User: The target is a transcriptional regulator from Eubacteriales, possibly just one domain of it.

Target sequence: MLITREADYALRIMRALAGGEQRTAADICQQEQIPDQFVYKIAKKLEKAGFIKIVRGAEGGCRLAVDLRTVSVYDLMEALDTDRLVNACMQPGYRCNWQEAHIEPCGFHRRFEEIQERMDALLRSYSIDWLLYGRCL

Starting binder sequence: QSISEIIREIEEIEREIEELDEFIDELEEKLEEAEDEDDQEELEELIDDAEKKVFLANIRLTKRKRRLPRLIRERFFQ

This is the structural model for those sequences.
Amino acid sequence: MLITREADYALRIMRALAGGEQRTAADICQQEQIPDQFVYKIAKKLEKAGFIKIVRGAEGGCRLAVDLRTVSVYDLMEALDTDRLVNACMQPGYRCNWQEAHIEPCGFHRRFEEIQERMDALLRSYSIDWLLYGRCL
Amino acid sequence: QSISEIIREIEEIEREIEELDEFIDELEEKLEEAEDEDDQEELEELIDDAEKKVFLANIRLTKRKRRLPRLIRERFFQ
């Protein structure tokens, strides 16, 4: 599934922060119906990708670190290490036993490669801001 | 749960966060001076674990702080 539960919660975190204010993790979870046990892992991945900042301390919380108009669905999936490949043979270093036995290029591999490129371009064309508000970029 | 109990819990969590923040600061100083990659990875893991503890403590703190105004209203302003 391309939009995993982890991606859904990540979108909810960013929606809660879209106003630009710092918010506590508890408030984010309450507003967005995110179970407490999942929020740190996801918030940390978003911070490592540079999308949010986690502010430490008793007065801490989370805030956006980027403009959501500049973050694509593709960028989110990369930040979460989401598997978006249409076929296992798209993985770097994949060894296809059929191709090892044949001289001619694999036609399925080539067409799946084209499908993958089109899907990636589509994912890059939609921002998180668009997901929230329907505003075109 | 009494109002005084919740205030004590809030103060305990605030102390926990302060102590963890100080511990993280100490680990970050050690990480800046570490030259060995294995030591750096170990320190980064300790920092991540401590940061997680602060994050989760902040959730517990916020929930207690949220309850206190409700308890005061219910007890004194019915």

Model: All structures and outcomes here are predicted, and none rests on measurement.

User: The first step changes the binder by Glu14Tyr + Asp48Val + Phe55Trp. Glu14 grazes target Ala58, and Asp48 grazes target Tyr40 and Lys44. Phe55, on the second helix, nestles among the target's Ala25, Val39, Tyr40, Ala43, Ile54 and Cys62. What's this likely to do to binding?

Model: Likely diminish it greatly, so the start remains the reference, the best design so far. Tyr14 rests on target Ala58, Val48 only brushes Tyr40, and Trp55 keeps phenylalanine's partners. The contacts don't explain the loss, though tryptophan may be too bulky for that pocket.

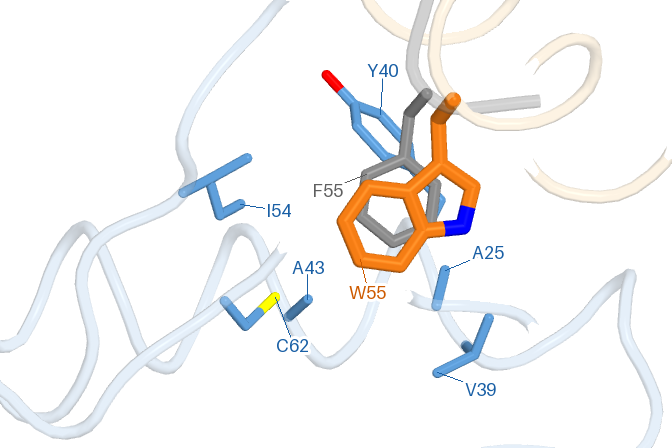
Phe55Trp among target Ala25, Val39, Tyr40, Ala43, Ile54 and Cys62, with the old side chain gray, the new one orange and target residues blue. In every panel, a dashed line is a polar contact in that particular model; only those that persist from model to model count as bonds in the text.

User: Next is Ile59Glu + Leu61Met. Ile59 lies against target Ala25, and Leu61 against target Ala58. Does the binder attach better afterward?

Model: No, it is predicted to attach less well. Met61 keeps leucine's contact, but Glu59 leaves target Ala25 for Ala26 and Asp36. Bringing the two carboxylates together probably causes repulsion.

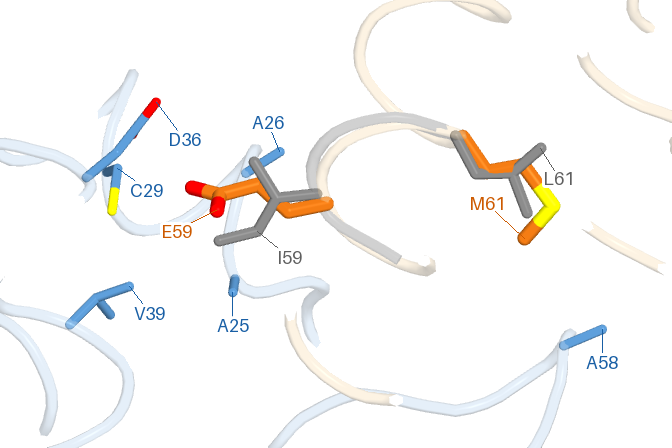
Ile59Glu + Leu61Met near target Ala25, Ala26, Asp36 and Ala58.

User: In Glu37Ala + Asp38Leu + Lys52Gln + Asn58Gln, the first two positions have no lasting target contact. Lys52 leans on target Tyr40, and Asn58 hydrogen-bonds to the backbone of target Gly57 and Ala58. Explain the effect.

Model: Predicted binding is about unchanged, so nothing is kept. Positions 37 and 38 stay clear of the target, and Gln52 still meets its Tyr40. The longer Gln58 bonds to the backbone of target Val55 and Gly57 and touches Gly60. Small gains and losses may cancel.

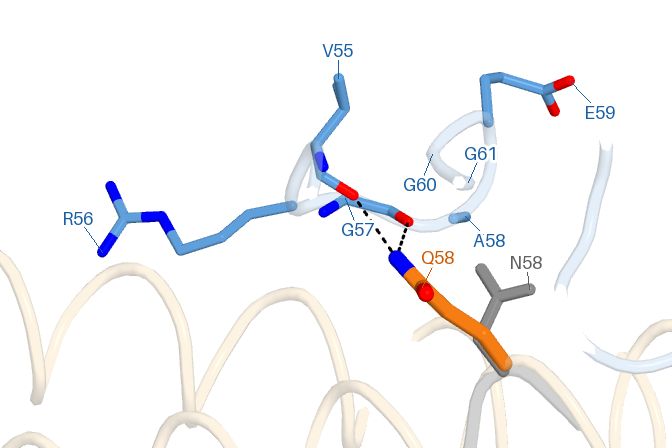
Asn58Gln beside the target stretch from Val55 to Gly61.

User: Now Asp21Phe + Ile24Met + Ile59Asn + Lys65His. Asp21 forms a salt bridge with target Arg56, which Ile24 also touches. Ile59 meets target Ala25, and Lys65 pairs with target Glu59. What is the expected outcome?

Model: Likely severely impaired relative to the reference. No reliable bound arrangement emerges, so the new contacts are unknown. Removing charge partners while making position 59 polar could be responsible.

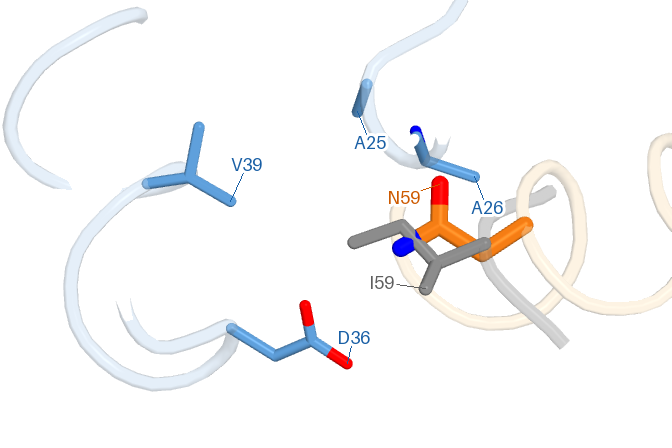
Ile59Asn with target Ala25, Ala26, Asp36 and Val39.

User: Asn58 bonds to the target's loop backbone, and Lys63 pairs with target Asp36. If Asn58Gln + Lys63Arg were the only difference from the reference, would binding stay the same?

Model: No, it is predicted to increase, and this becomes the reference. Gln58 again reaches target Val55, Gly57 and Gly60, while Arg63 keeps the salt bridge. Binder Asp21 and Asp48 gain hydrogen bonds to target Gly57 and Tyr40, respectively. Arginine's broad charged group may suit aspartate, but Gln58 had different companions earlier, so the credit stays shared.

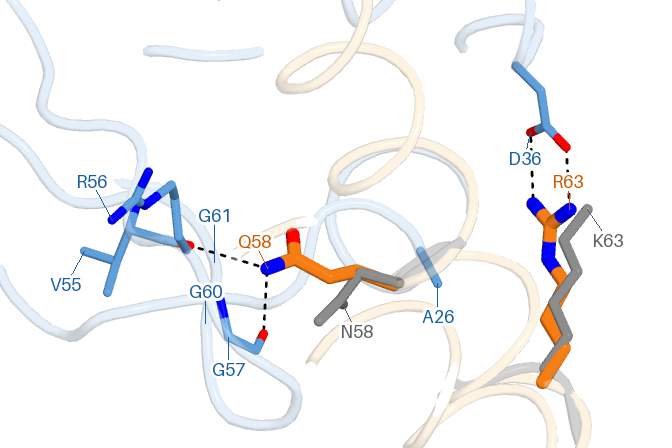
Asn58Gln + Lys63Arg near target Asp36, Val55, Gly57 and Gly60.

User: Suppose Glu14Ser + Ile24Pro + Glu51Gln + Phe55Leu were introduced. Glu14 skims target Ala58, Ile24 touches target Arg56, Glu51 pairs with target Lys44, and Phe55 fills its pocket. What would happen?

Model: Binding would probably weaken sharply. Ser14 loses contact, Pro24 hardly reaches target Arg56, and Gln51 trades the salt bridge for hydrogen bonds to target Tyr40 and Lys44. Leu55 retains only target Ala25 and Tyr40. An underfilled pocket and a proline disturbing the first helix are both plausible causes.

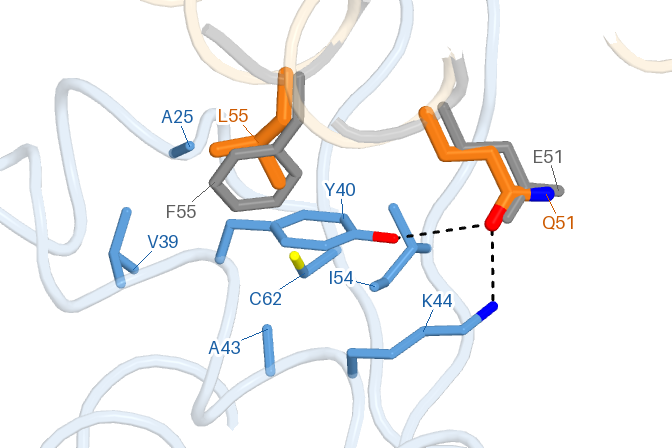
Phe55Leu and Glu51Gln near target Ala25, Val39, Tyr40 and Lys44.

User: Take Glu18Ala + Ile59Met + Lys65Arg + Arg66Asn. Glu18 has no stable contact, and Ile59 now touches target Ala25 and Ala26. Lys65 pairs with target Glu59, while Arg66 pairs with target Asp27 and bonds to Gln30. What's the likely effect on binding?

Model: It is likely enhanced, and all four changes enter the reference. Ala18 stays out of contact, while Met59 extends to target Asp36 and Val39. Arg65 keeps the salt bridge and adds a bond to the backbone of target Ala58, and Asn66 hydrogen-bonds to target Asp27. The reach of flexible methionine and the extra backbone bond may outweigh Arg66's lost salt bridge.

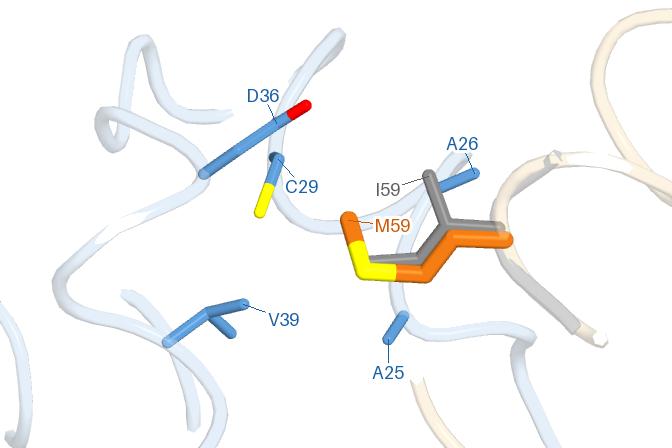
Ile59Met against target Ala25, Ala26, Asp36 and Val39.

User: Then comes Lys52Leu + Leu61Lys + Asn66Leu, at positions touching the target's Tyr40, Ala58 and Asp27, respectively. Does the binder attach better than before?

Model: No, far less well in the prediction. Leu52 still meets target Tyr40, but Leu66 cannot hydrogen-bond to Asp27. Lys61 takes over target Glu59 and the Ala58 backbone, while binder Arg65 turns to target Asp27. The lysine seems to displace existing interactions while giving up a nonpolar contact.

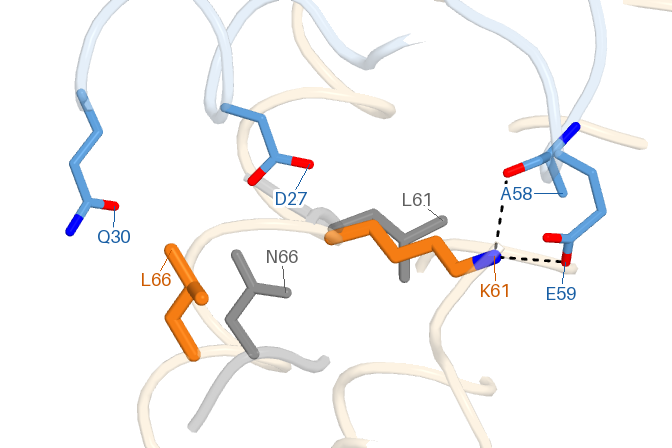
Leu61Lys and Asn66Leu near target Asp27, Gln30, Ala58 and Glu59.

User: Explain what Glu28Tyr + Lys52Trp + Arg65Glu does. Glu28 pairs with target Arg56, Lys52 lies along target Tyr40, and Arg65 holds target Ala58 and Glu59.

Model: It greatly impairs predicted binding. Trp52 stays against target Tyr40, but Tyr28 and Glu65 both let go of the target. Losing those salt bridges probably hurts, and an acid at 65 is a poor match for the target's glutamate.

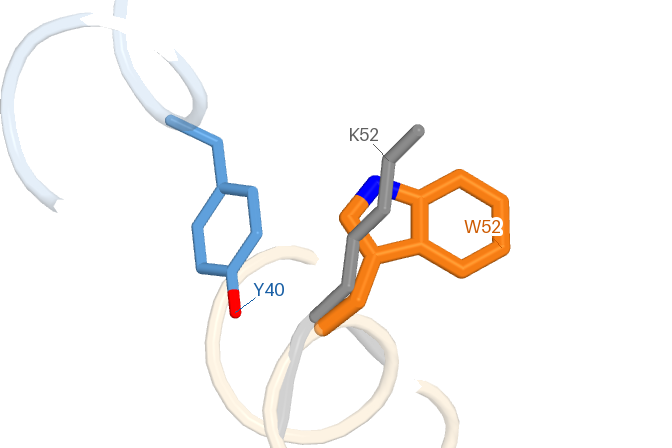
Lys52Trp beside target Tyr40.

User: How is Glu14Asn + Ile24Lys + Phe55Leu + Leu61Pro expected to compare with the reference? Glu14 sits near the like-charged target Glu59, Ile24 and Leu61 touch target Arg56 and Ala58, and Phe55 occupies the pocket.

Model: Likely much worse, and the model cannot place the binder with confidence. Proline may break the second helix, leucine may underfill the pocket, and Lys24 may repel target Arg56.

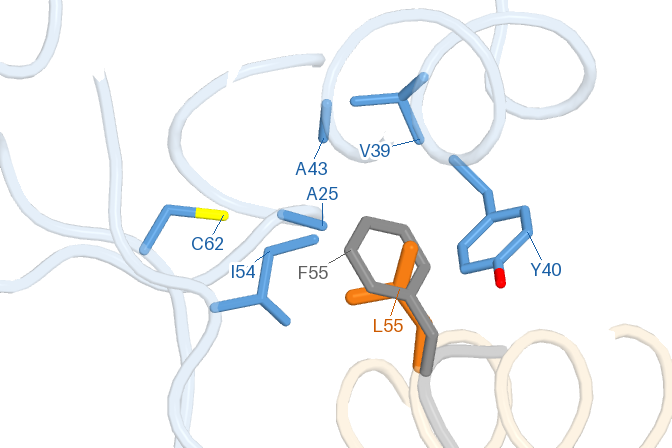
Phe55Leu with target Ala25, Val39, Tyr40, Ala43 and Ile54.

User: Would binding remain the same with only Asp21Tyr + Lys52Met + Leu61Ala? Asp21 pairs with target Arg56, Lys52 touches target Tyr40, and Leu61 covers target Ala58.

Model: No, it is expected to decrease. Tyr21 lies against target Arg56 and bonds to the Gly57 backbone, but offers no charge. Met52 keeps its contact, whereas Ala61 falls short of the target. Binder Ile17 and Ile24 also lose contacts, suggesting a looser hold on the target's loop.

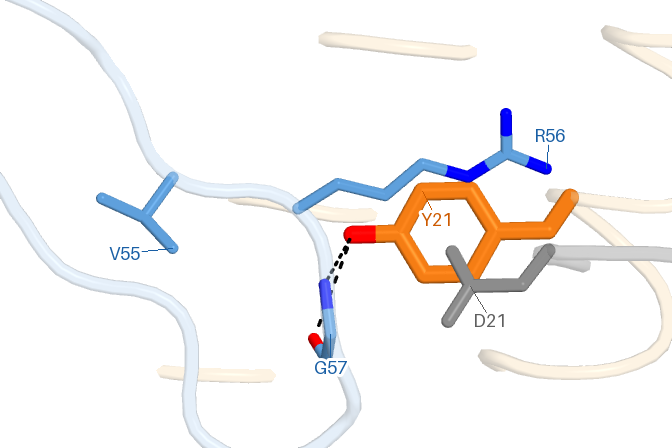
Asp21Tyr beside target Val55, Arg56 and Gly57.

User: Suppose we introduce Gln40Arg + Val54Ala + Leu56Phe. Only Val54 has a steady contact, with target Arg56. What happens to binding?

Model: It likely improves, making this the reference. Arg40 and Ala54 stay off the target, while Phe56 reaches target Asp36 and Tyr40. The larger aromatic side chain plausibly covers fresh surface, though no variant isolates it. The gain comes despite binder Glu28 losing its salt bridge to target Arg56.

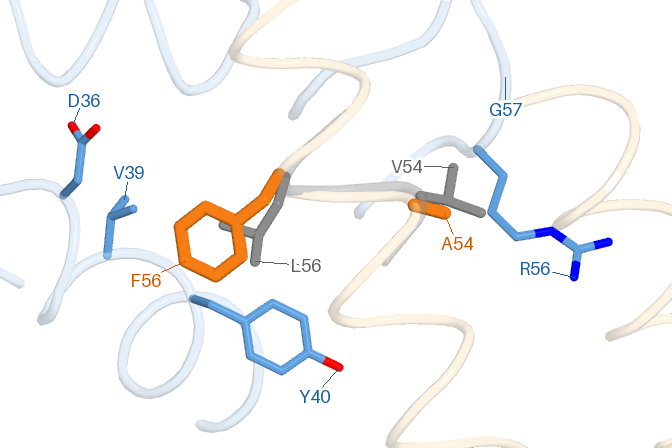
Leu56Phe and Val54Ala near target Asp36, Tyr40 and Arg56.

User: What's Ile24Leu + Asp25Gln + Phe55Asn likely to do? Ile24 touches target Arg56, Asp25 pairs with it, and Phe55 sits in the pocket.

Model: Likely cut binding substantially. Leu24 keeps its contact, but Gln25 loses the salt bridge. Asn55 touches only target Tyr40, which binder Phe56 now leaves. A small polar residue probably cannot replace a ring in those largely nonpolar surroundings.

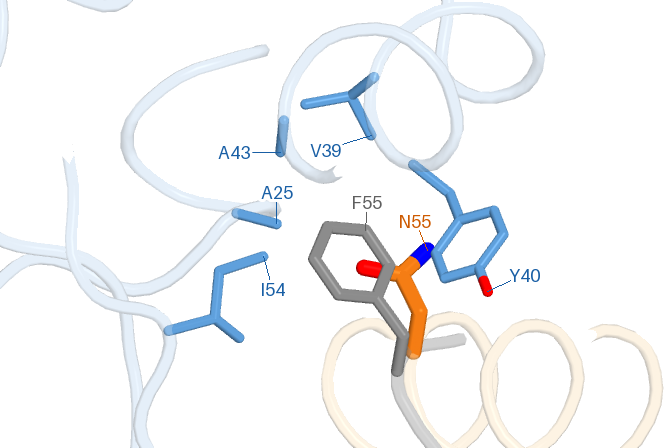
Phe55Asn with target Ala25, Val39, Tyr40, Ala43 and Ile54.

User: Next is Ile24Asp + Asp25Glu + Met59Leu + Leu61Phe. The first two engage target Arg56, Met59 spans target Ala25, Ala26 and Val39, and Leu61 meets target Ala58. Is attachment better?

Model: No, it is predicted to be poorer. Asp24 gains a salt bridge to target Arg56, but Glu25 scarcely reaches it. Leu59 gives up target Ala25 and Val39 and meets Asp36. Phe61 stays on target Ala58, yet binder Gln58 and Arg65 lose their bonds to that residue's backbone. These losses may outweigh the new charge pair.

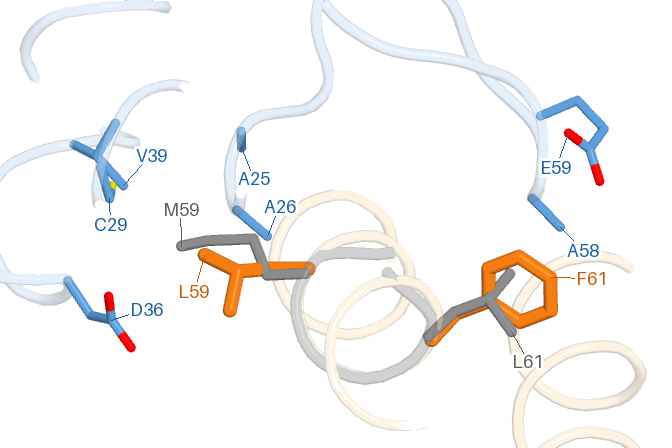
Met59Leu and Leu61Phe near target Ala25, Ala26, Asp36, Val39 and Ala58.

User: Explain the effect of Glu14Phe + Glu51Ile + Arg63Trp. Glu14 brushes target Ala58, Glu51 pairs with target Lys44, and Arg63 touches target Ala26 and pairs with Asp36.

Model: It impairs modelled binding. Phe14 settles on target Ala58, Ile51 on Tyr40, and Trp63 on Ala26 and Asp36. The target's Lys44 and Asp36 lose these charge partners, and nonpolar contact apparently doesn't compensate.

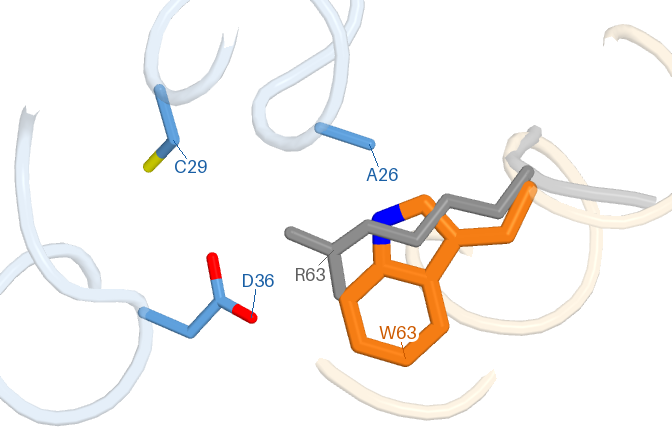
Arg63Trp beside target Ala26, Cys29 and Asp36.

User: What is expected from Glu51Met + Phe55Ile + Met59Ile + Leu61Tyr? Glu51 pairs with target Lys44, Phe55 fills the pocket, Met59 reaches target Ala25, Ala26 and Val39, and Leu61 touches target Ala58.

Model: Binding is likely impaired relative to the reference. Met51 trades the salt bridge for contact with target Tyr40 and Arg56, and Tyr61 adds a hydrogen bond to target Glu59. Ile55 retains only target Tyr40, and Ile59 loses Val39. The shorter, branched side chains probably leave gaps at the center of the interface.

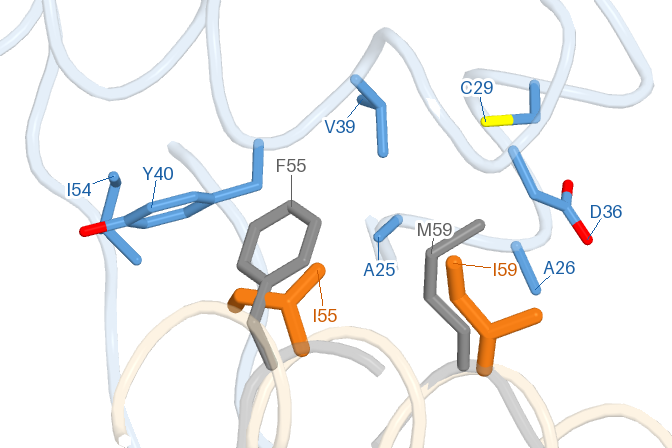
Phe55Ile and Met59Ile near target Ala25, Ala26, Val39, Tyr40 and Ile54.

User: If Ile24Leu + Phe55Gly + Phe56Tyr were the only difference, would binding hold steady? Ile24 touches target Arg56, Phe55 is in the pocket, and Phe56 rests on target Asp36 and Tyr40.

Model: No, it is predicted to fall steeply. Leu24 keeps its contact, but Gly55 hardly meets target Tyr40, and Tyr56 only skims target Asp36 and Gln37. Glycine presumably empties the pocket and may destabilize the helix.

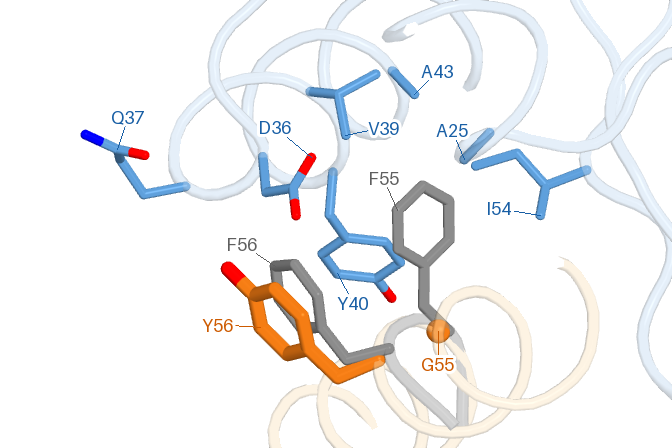
Phe55Gly and Phe56Tyr near target Ala25, Asp36, Gln37, Val39 and Tyr40.

User: Which design is best overall?

Model: The one from step twelve, carrying Glu18Ala + Gln40Arg + Val54Ala + Leu56Phe + Asn58Gln + Ile59Met + Lys63Arg + Lys65Arg + Arg66Asn. It is predicted to bind far better than the start, with a confidently modelled interface.

Final sequence: QSISEIIREIEEIEREIAELDEFIDELEEKLEEAEDEDDREELEELIDDAEKKAFFAQMRLTRRRNRLPRLIRERFFQ

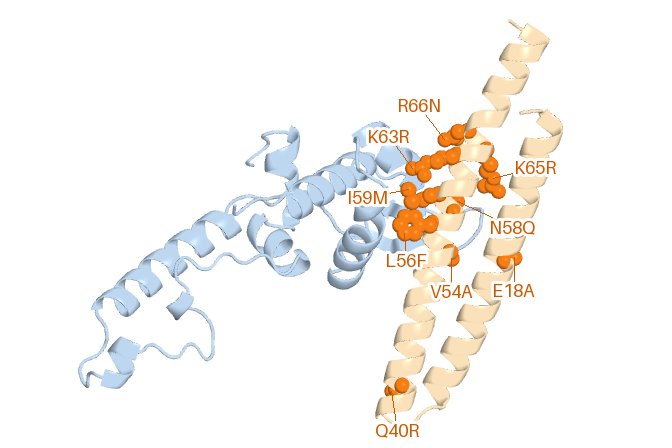
The final complex, with the target pale blue, the binder pale orange and side chains that differ from the start as orange spheres.

User: What does this target want from a binder?

Model: The predictions favor a nonpolar center on the second helix. Binder Phe55 fills the pocket of target Ala25, Val39, Tyr40, Ala43 and Ile54, and every design replacing it fares worse, though always with other changes present. Beside it, the favored designs have phenylalanine at 56, flexible methionine at 59, and leucine at 61 against target Ala58.

Around that center, they favor matched charges: binder Asp21 and Asp25 for target Arg56, Glu51 for target Lys44, Arg63 for target Asp36, and Arg65 for target Glu59. Binder Gln58 bonds to the target's loop backbone and Asn66 to target Asp27, while the binder's Ile17 and Ile24 rest against that loop.

The predictions argue against resizing position 55, putting acids at 59 or 65, placing proline within the helices, and trading the salt bridges at 21, 51 or 63 for nonpolar bulk.